Designing a minibinder against a DUF3942 family protein

The target is a DUF3942 family protein from Bacillus wiedmannii, possibly a single domain of it. The binding site spans a helix, several strands and their connecting loops.

Target sequence: MGKLEQTISKLSAYVGDNKEERLLEEKLDQFTVTFAKIHRQFPKTTKKKCSVTNLGIQKFLQIENRMLRLVIDKQRNVIDVEKREGDDVTKLDEIKIQDNELYCVERGERFTEDILNDYICEVFAEILV

Starting minibinder, 63 residues: NPIYEIIANTKDGEYVIVRVKLVITKDKDGEIVYTLYVFLKGEWIIKKGKDLAKVVQKVVAEL

The predicted pose of the binder on its target:
Amino acid sequence: MGKLEQTISKLSAYVGDNKEERLLEEKLDQFTVTFAKIHRQFPKTTKKKCSVTNLGIQKFLQIENRMLRLVIDKQRNVIDVEKREGDDVTKLDEIKIQDNELYCVERGERFTEDILNDYICEVFAEILV
Amino acid sequence: NPIYEIIANTKDGEYVIVRVKLVITKDKDGEIVYTLYVFLKGEWIIKKGKDLAKVVQKVVAEL
């Protein structure tokens, strides 16, 4: 490692890292990958409006007027999980860091991929049979 | 995380991935206003509002 690389490493360590914010952003980015995979499985010839939107700290999965919204609230250091249908807005959960792990506050359990599936099923329940 | 985009089915039945620019401003009452800019097929789609989710829906409806 050269002198410049060592100096950069020391400056970076002093500047510091907000570990909790980074973990939330990393998890939210993983959700975006999952949303994109889901959208890719939809028929391309559908007339129904389907979309996945990534705006950094806010992510959206939409089918027609139904939307799952995930948003980092940096002041509370959580991911808010929101169901939207037209003008109706329902908060489903918030995901926070607890003991360096993701915890789903309303569900009372550690986050798993099964819980992401549960959120999707809650938002789109009326079109799932 | 820094990639701002929409993956959608267009009104022409096409599968698209479009880049999005998000601008956040305040109106004269101090309320936050979101503006989304999307460039598709040589034209700009520009939608604004105080509820980002509704602004996203407006953009998607025009794709």

The binder's first strand pairs with the target's backbone at C50, V52 and N54, and its helix lies across the target's T53, F60 and M67. All structures and outcomes here come from computation, and none has been confirmed by experiment. Each candidate is made from the incumbent, the best design so far, and its substitutions are carried forward only if it takes that place.

1. What follows from N to Y at position 1 and Y to N at position 15? Predicted binding hardly changes. Position 1 has no lasting contact either way, while the smaller N15 only grazes the target's H39, on which Y15 rested, and K44. The binder's N9 trades its hydrogen bond to H39 for bonds to the target's backbone, which may offset the losses.

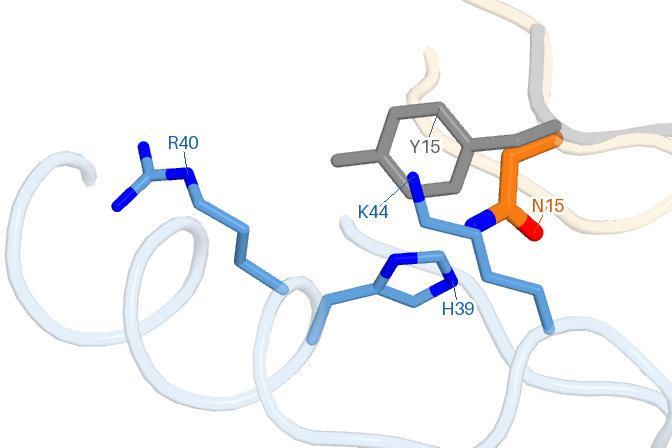
Y to N at position 15 beside the target's H39, R40 and K44, with the old side chain gray, the new one orange and target residues blue. Each close-up shows one of several predicted models, with close polar atoms joined by dashes; a bond that most other predictions lack is treated as absent in the text.

2. What about G to W at position 13 and V to W at position 20? The pair is predicted to weaken binding severely, and the binder cannot be placed reliably. G13 only brushed the target's K44, whereas V20 sat against its L55. Either large ring might crowd the interface or disturb the binder's fold.

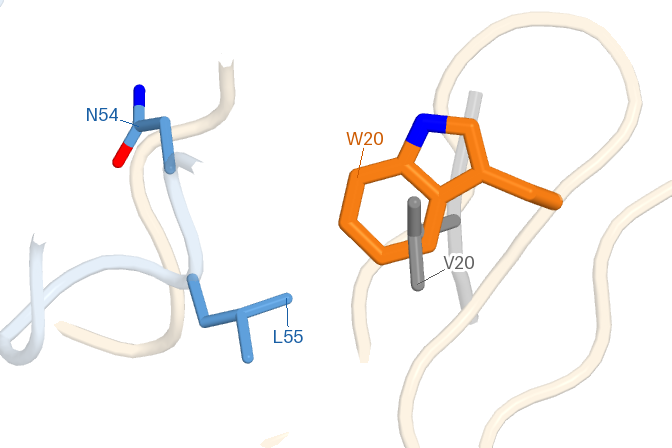
V to W at position 20, laid onto the incumbent's pose, near the target's N54 and L55.

3. How does the binder take Y to M at position 4 and I to M at position 6? Predicted stability stays about level. M4 keeps the target's L55 but gives up G56, and M6 covers the target's T53 as I6 did. Flexible hydrophobic side chains apparently serve at both positions.

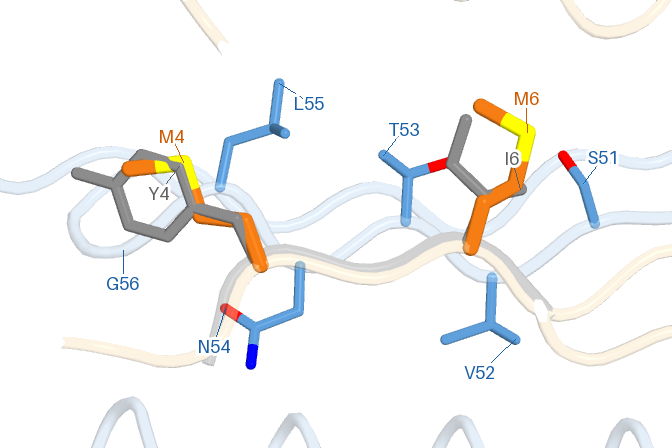
Y to M at position 4 and I to M at position 6, along the target's S51 through G56.

4. Where do E to Q at position 5 and L to P at position 63 lead? They are predicted to destabilize the complex greatly. Q5 retains the backbone bond to the target's N54, while P63 loses a faint touch on its K49. The binder's I3, A8 and V20 also lose contacts, although others form. Proline may disturb the end of the helix, but the substitutions cannot be judged apart.

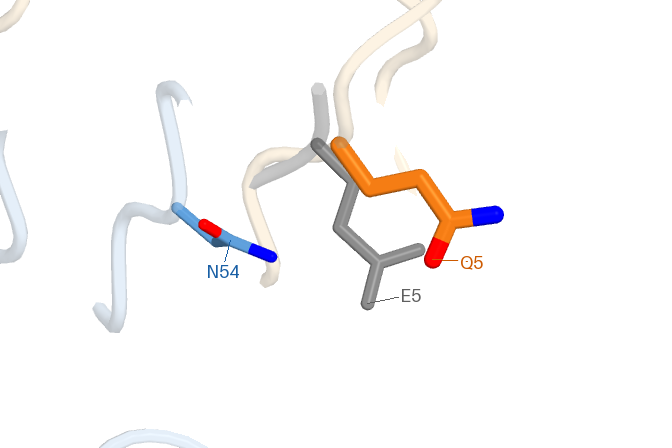
E to Q at position 5 beside the target's N54.

5. What comes of L to M at position 36 and V to E at position 60? Binding is predicted to weaken sharply, with no dependable placement. L36 lay against the target's L55, and V60 against its S51. Burying a charge where valine sat could be costly, though M36 may contribute too.

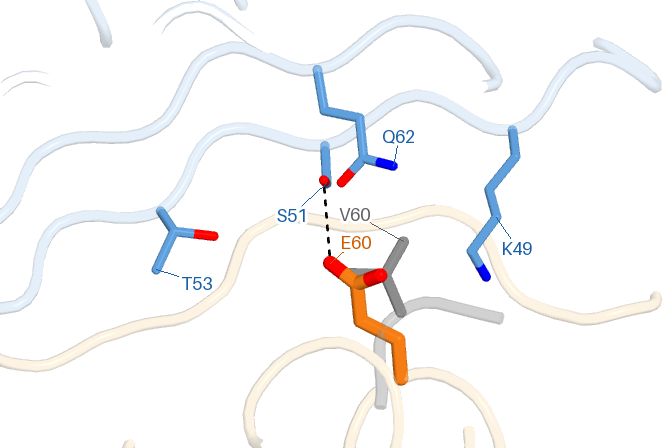
V to E at position 60 near the target's K49, S51, T53 and Q62.

6. And A to R at position 8 with L to A at position 36? This candidate is predicted to destabilize the complex severely, leaving its arrangement uncertain. Arginine needs far more room than A8 occupied against the target's S51, and A36 probably falls short of the target's L55. Either could matter.

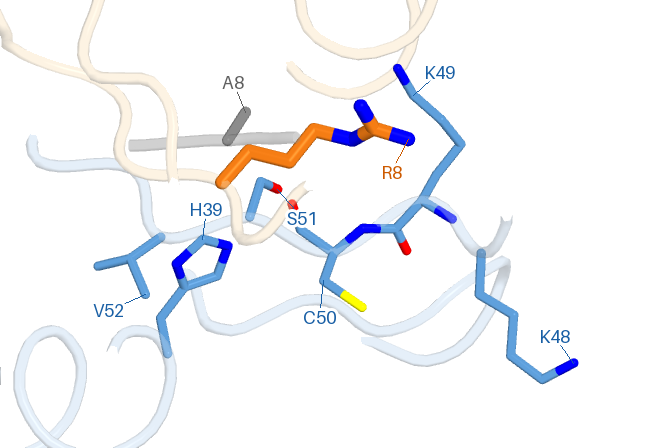
A to R at position 8, laid onto the incumbent's pose, near the target's H39 and K48 through V52.

7. What happens with E to M at position 5 and A to N at position 53? A large weakening of binding is predicted, and no trustworthy complex emerges. E5 bonded to the target's N54 through its backbone, which methionine could also do. Suspicion therefore leans toward N53, a larger, polar replacement for an alanine nestled against the target's F60 and R84.

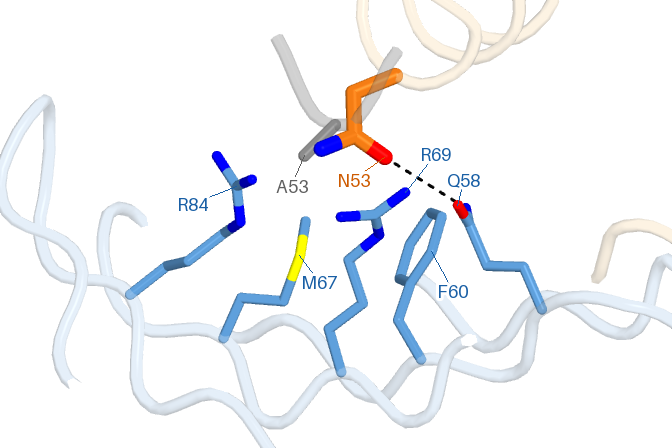
A to N at position 53 among the target's Q58, F60, M67, R69 and R84.

8. How do A to S at position 53 and V to T at position 56 fare? They are predicted to weaken binding drastically, and the binder's position becomes unclear. Both original residues touched the target's F60, and V56 also met its T53. Sizes barely change, so the likely costs are hydroxyl groups on a nonpolar patch and a less favorable helix.

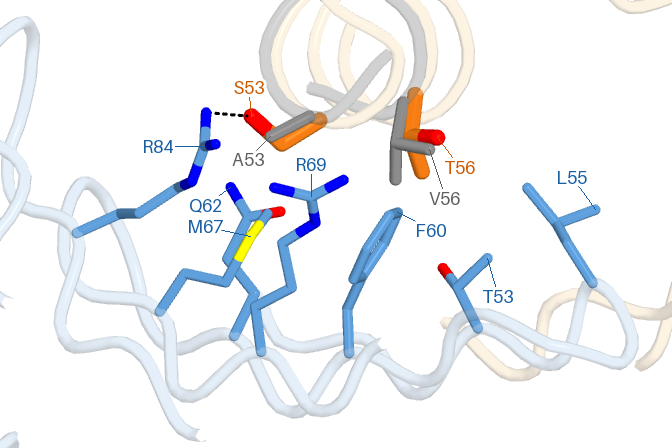
A to S at position 53 and V to T at position 56, near the target's T53, F60, M67 and R84.

9. What is the effect of E to Y at position 5 and I to H at position 7? The modelled complex is about as stable as before. Backbone bonds to the target's N54 and V52 survive, although H7 loses the contact I7 made with the target's H39. Strand pairing uses main-chain atoms, which may explain the tolerance.

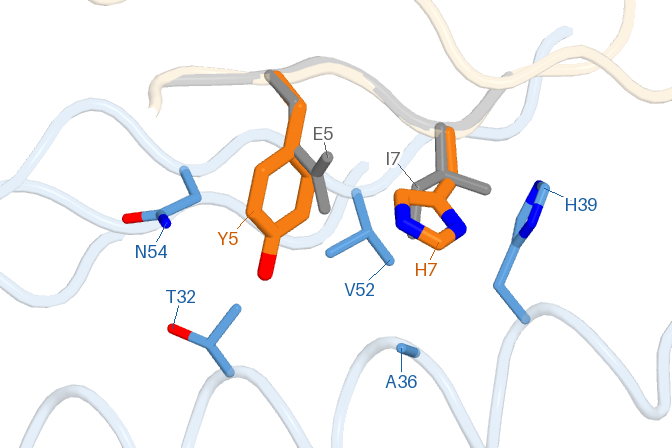
E to Y at position 5 and I to H at position 7, near the target's T32, A36, H39, V52 and N54.

10. What of E to W at position 5 and A to E at position 53? Together they are predicted to weaken binding. W5 adds contact with the target's T32, V52 and N54. E53 forms salt bridges with the target's R69 and R84 but approaches its negative E82, and the binder's L36 and L52 lose contacts with the target's L55 and Q58, respectively. Repulsion and shifted packing may outweigh the new bridges.

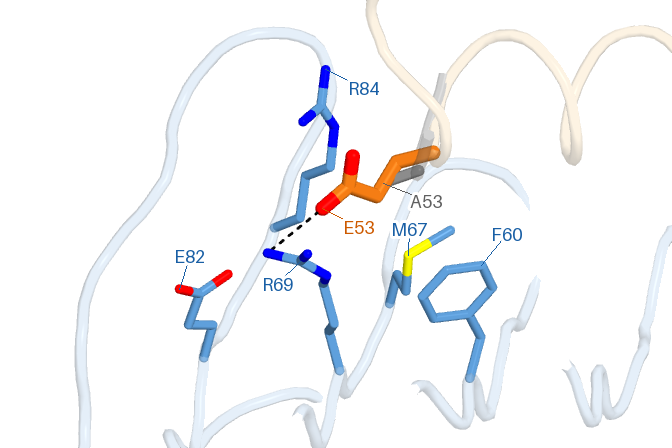
A to E at position 53 among the target's F60, M67, R69, E82 and R84.

11. How does E to F at position 5 do alongside A to R at position 8? The combination is predicted to destabilize the complex. F5 reaches the target's T32 and N54, but R8 brings positive charge close to its K49. The binder's N9 also loses its backbone pairing with the target's C50, suggesting that arginine unsettles this end of the strand.

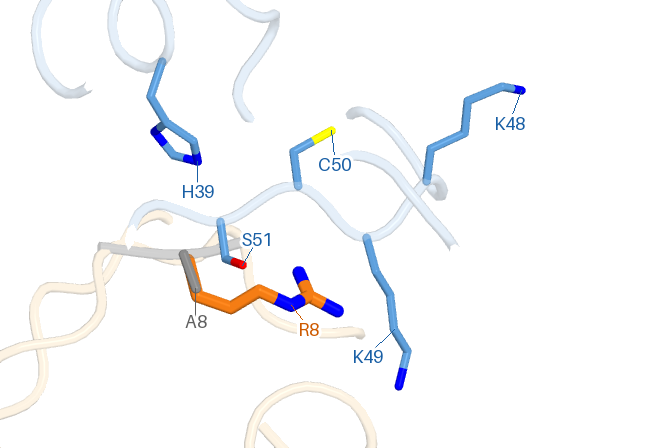
A to R at position 8 near the target's H39 and K48 through S51.

12. And E to F at position 5 alongside Y to R at position 15? This pair is predicted to strengthen binding, and the candidate becomes the incumbent. F5 again meets the target's T32 and N54. R15 hydrogen bonds to the target's H39 and lies along its R40 despite their like charges, while the binder's I7 gains the target's A36. Broader coverage of the target's helix may explain the gain, though neither substitution is tested alone.

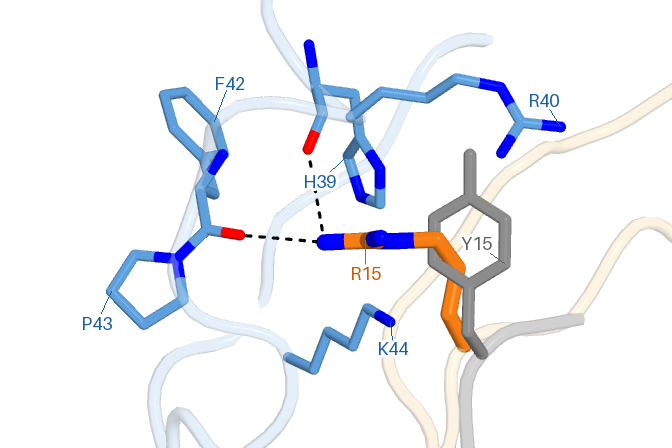
Y to R at position 15 near the target's H39, R40, F42, P43 and K44.

13. What results from A to D at position 8 and V to I at position 56? Predicted binding weakens greatly, and the binder finds no convincing placement. Aspartate puts a charge where A8 met the target's S51, and isoleucine adds bulk where V56 met its T53 and F60. With arginine also faring poorly at position 8, size may matter more there than the sign of the charge.

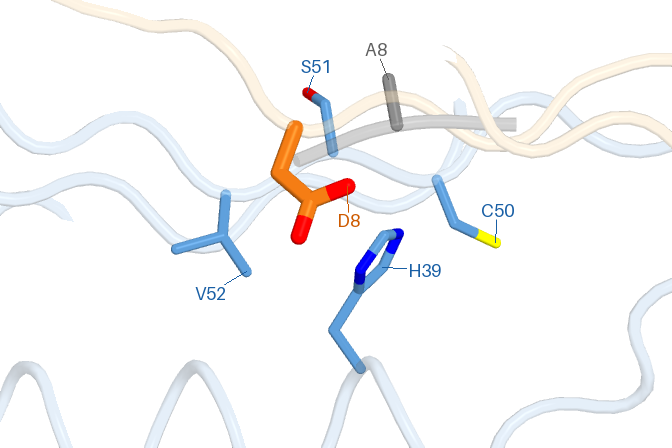
A to D at position 8 near the target's H39, C50, S51 and V52.

14. What do G to Y at position 13 and K to Y at position 54 bring? Binding is predicted to stay much the same. Y13 settles against the target's T45, T46 and K47, while Y54 gives up the salt bridge to the target's D87. Gain and loss may cancel, or both may be minor.

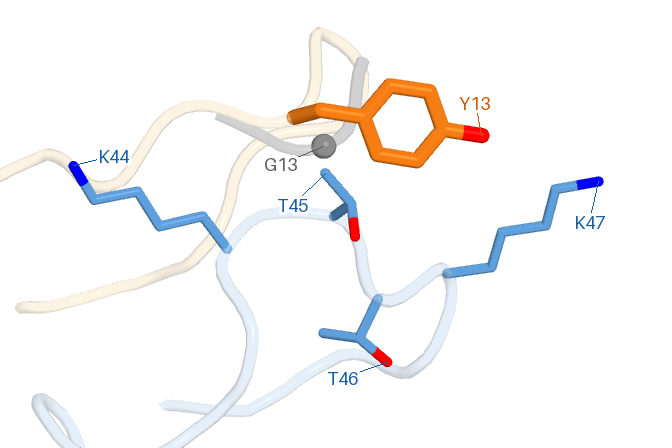
G to Y at position 13 beside the target's K44 through K47.

15. What about L to A at position 52 and Q to M at position 57? They are predicted to stabilize the complex, giving a new incumbent. A52 leaves the target's L55 and only skims its Q58 and F60. M57 keeps the target's M67 and adds N65. Methionine may suit that nonpolar neighbor better than glutamine does, and alanine may let the helix settle, but their shares are unknown.

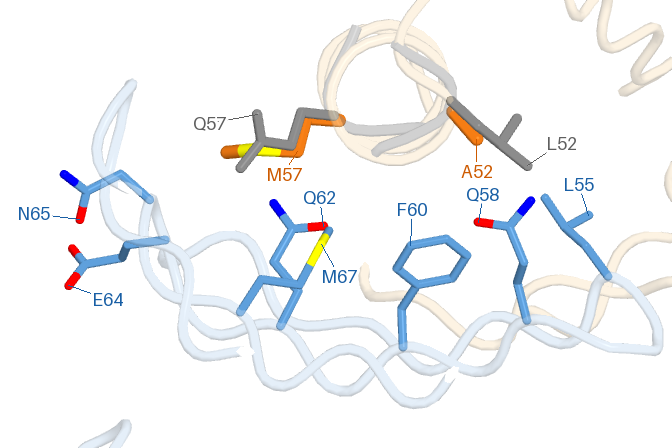
L to A at position 52 and Q to M at position 57, near the target's L55, Q58, F60, N65 and M67.

16. How do N to S at position 1 and I to P at position 3 play out? Predicted binding is essentially unchanged. Position 1 still has no lasting partner, and P3 keeps the backbone hydrogen bond to the target's N54. These side chains seem to contribute little.

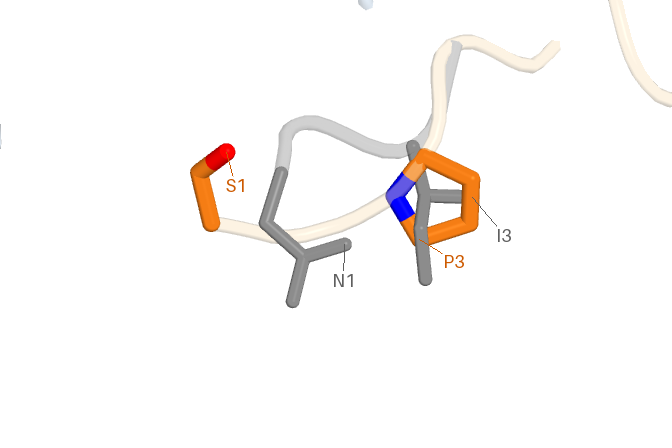
N to S at position 1 and I to P at position 3, with no target residue close enough to draw.

17. What follows from I to Y at position 6 and A to Y at position 53? A major destabilization is predicted, with no credible arrangement of the chains. I6 covered the target's T53, and A53 fitted against its F60 and R84. Either ring could be too large, and every candidate altering position 53 has fared worse, though always with a second substitution.

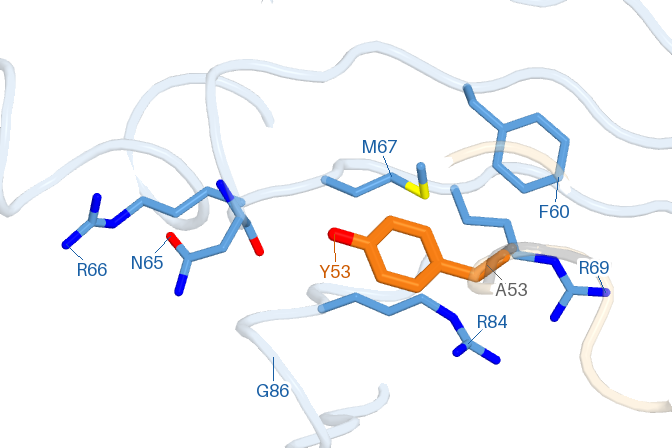
A to Y at position 53, laid onto the incumbent's pose, near the target's F60, M67, R69 and R84.

18. What happens with N to Y at position 9 and T to E at position 10? The pair is predicted to weaken binding greatly, leaving the docking unresolved. T10 had no lasting contact, but N9 hydrogen bonded to the target's H39 and the backbones of its K44 and C50. Tyrosine probably cannot reproduce that compact polar network.

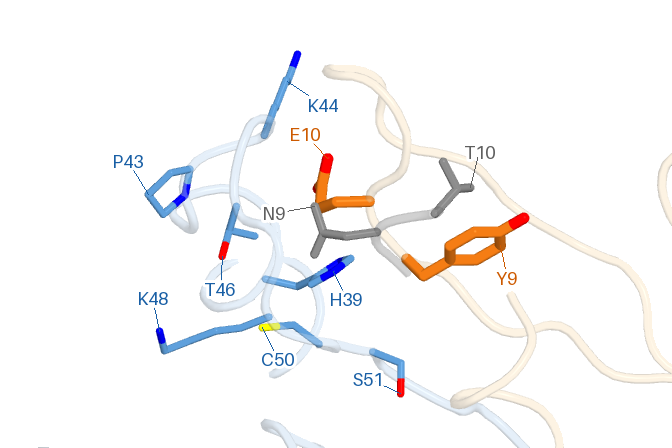
N to Y at position 9 and T to E at position 10, near the target's H39, K44, T46 and C50.

19. And A to H at position 8 with L to H at position 22? These are predicted to destabilize the complex severely. H8 touches the target's K49 and S51 and bonds to its C50 backbone, while H22 reaches its L55. Yet the binder's I7 loses side-chain contact with the target's A36 and V52, and N9 loses its bond to the target's K44. The added bulk may displace the strand.

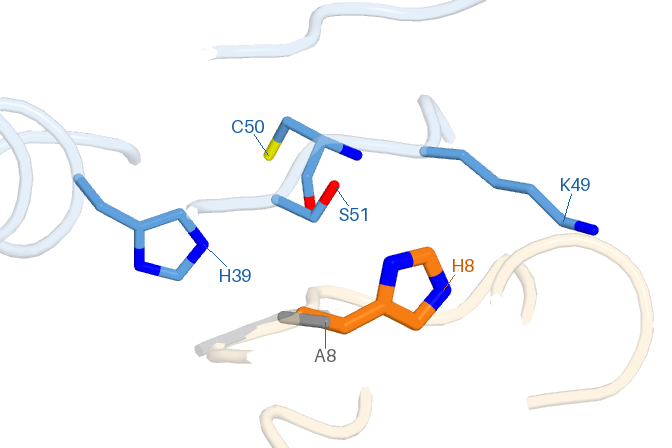
A to H at position 8 near the target's H39, K49, C50 and S51.

The best design overall is candidate 15, carrying F5, R15, A52 and M57. Its interface is modelled with confidence, and it is predicted to bind far more strongly than the start.

Final sequence: NPIYFIIANTKDGERVIVRVKLVITKDKDGEIVYTLYVFLKGEWIIKKGKDAAKVVMKVVAEL

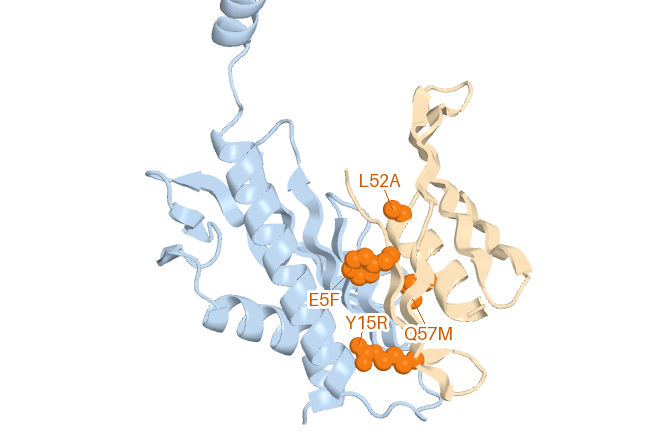
The whole final complex, with the target pale blue, the binder pale orange and side chains that differ from the start as orange spheres.

What does this target want? The predictions favor a binder strand whose positions 5, 7 and 9 pair with the target's N54, V52 and C50. They favor a hydrophobic residue at position 6, a small alanine at 8 and a hydrogen-bonding asparagine at 9. F5 and R15 together extend coverage of the target's helix, while the binder's Y4, V20 and L36 surround the target's L55.

On the binder's helix, the predictions favor a compact nonpolar face of A53, V56 and V60, with A52 and M57 as a pair. The binder's D51 and K54 form salt bridges with the target's R84 and D87, though the latter appears replaceable.

Because substitutions came in pairs, the cautions are inferences: avoid bulk or charge at positions 8 and 53, polar groups at 56 and 60, and loss of the asparagine at 9. Extra contacts, even salt bridges, are not enough to improve predicted binding when the existing fit is disturbed.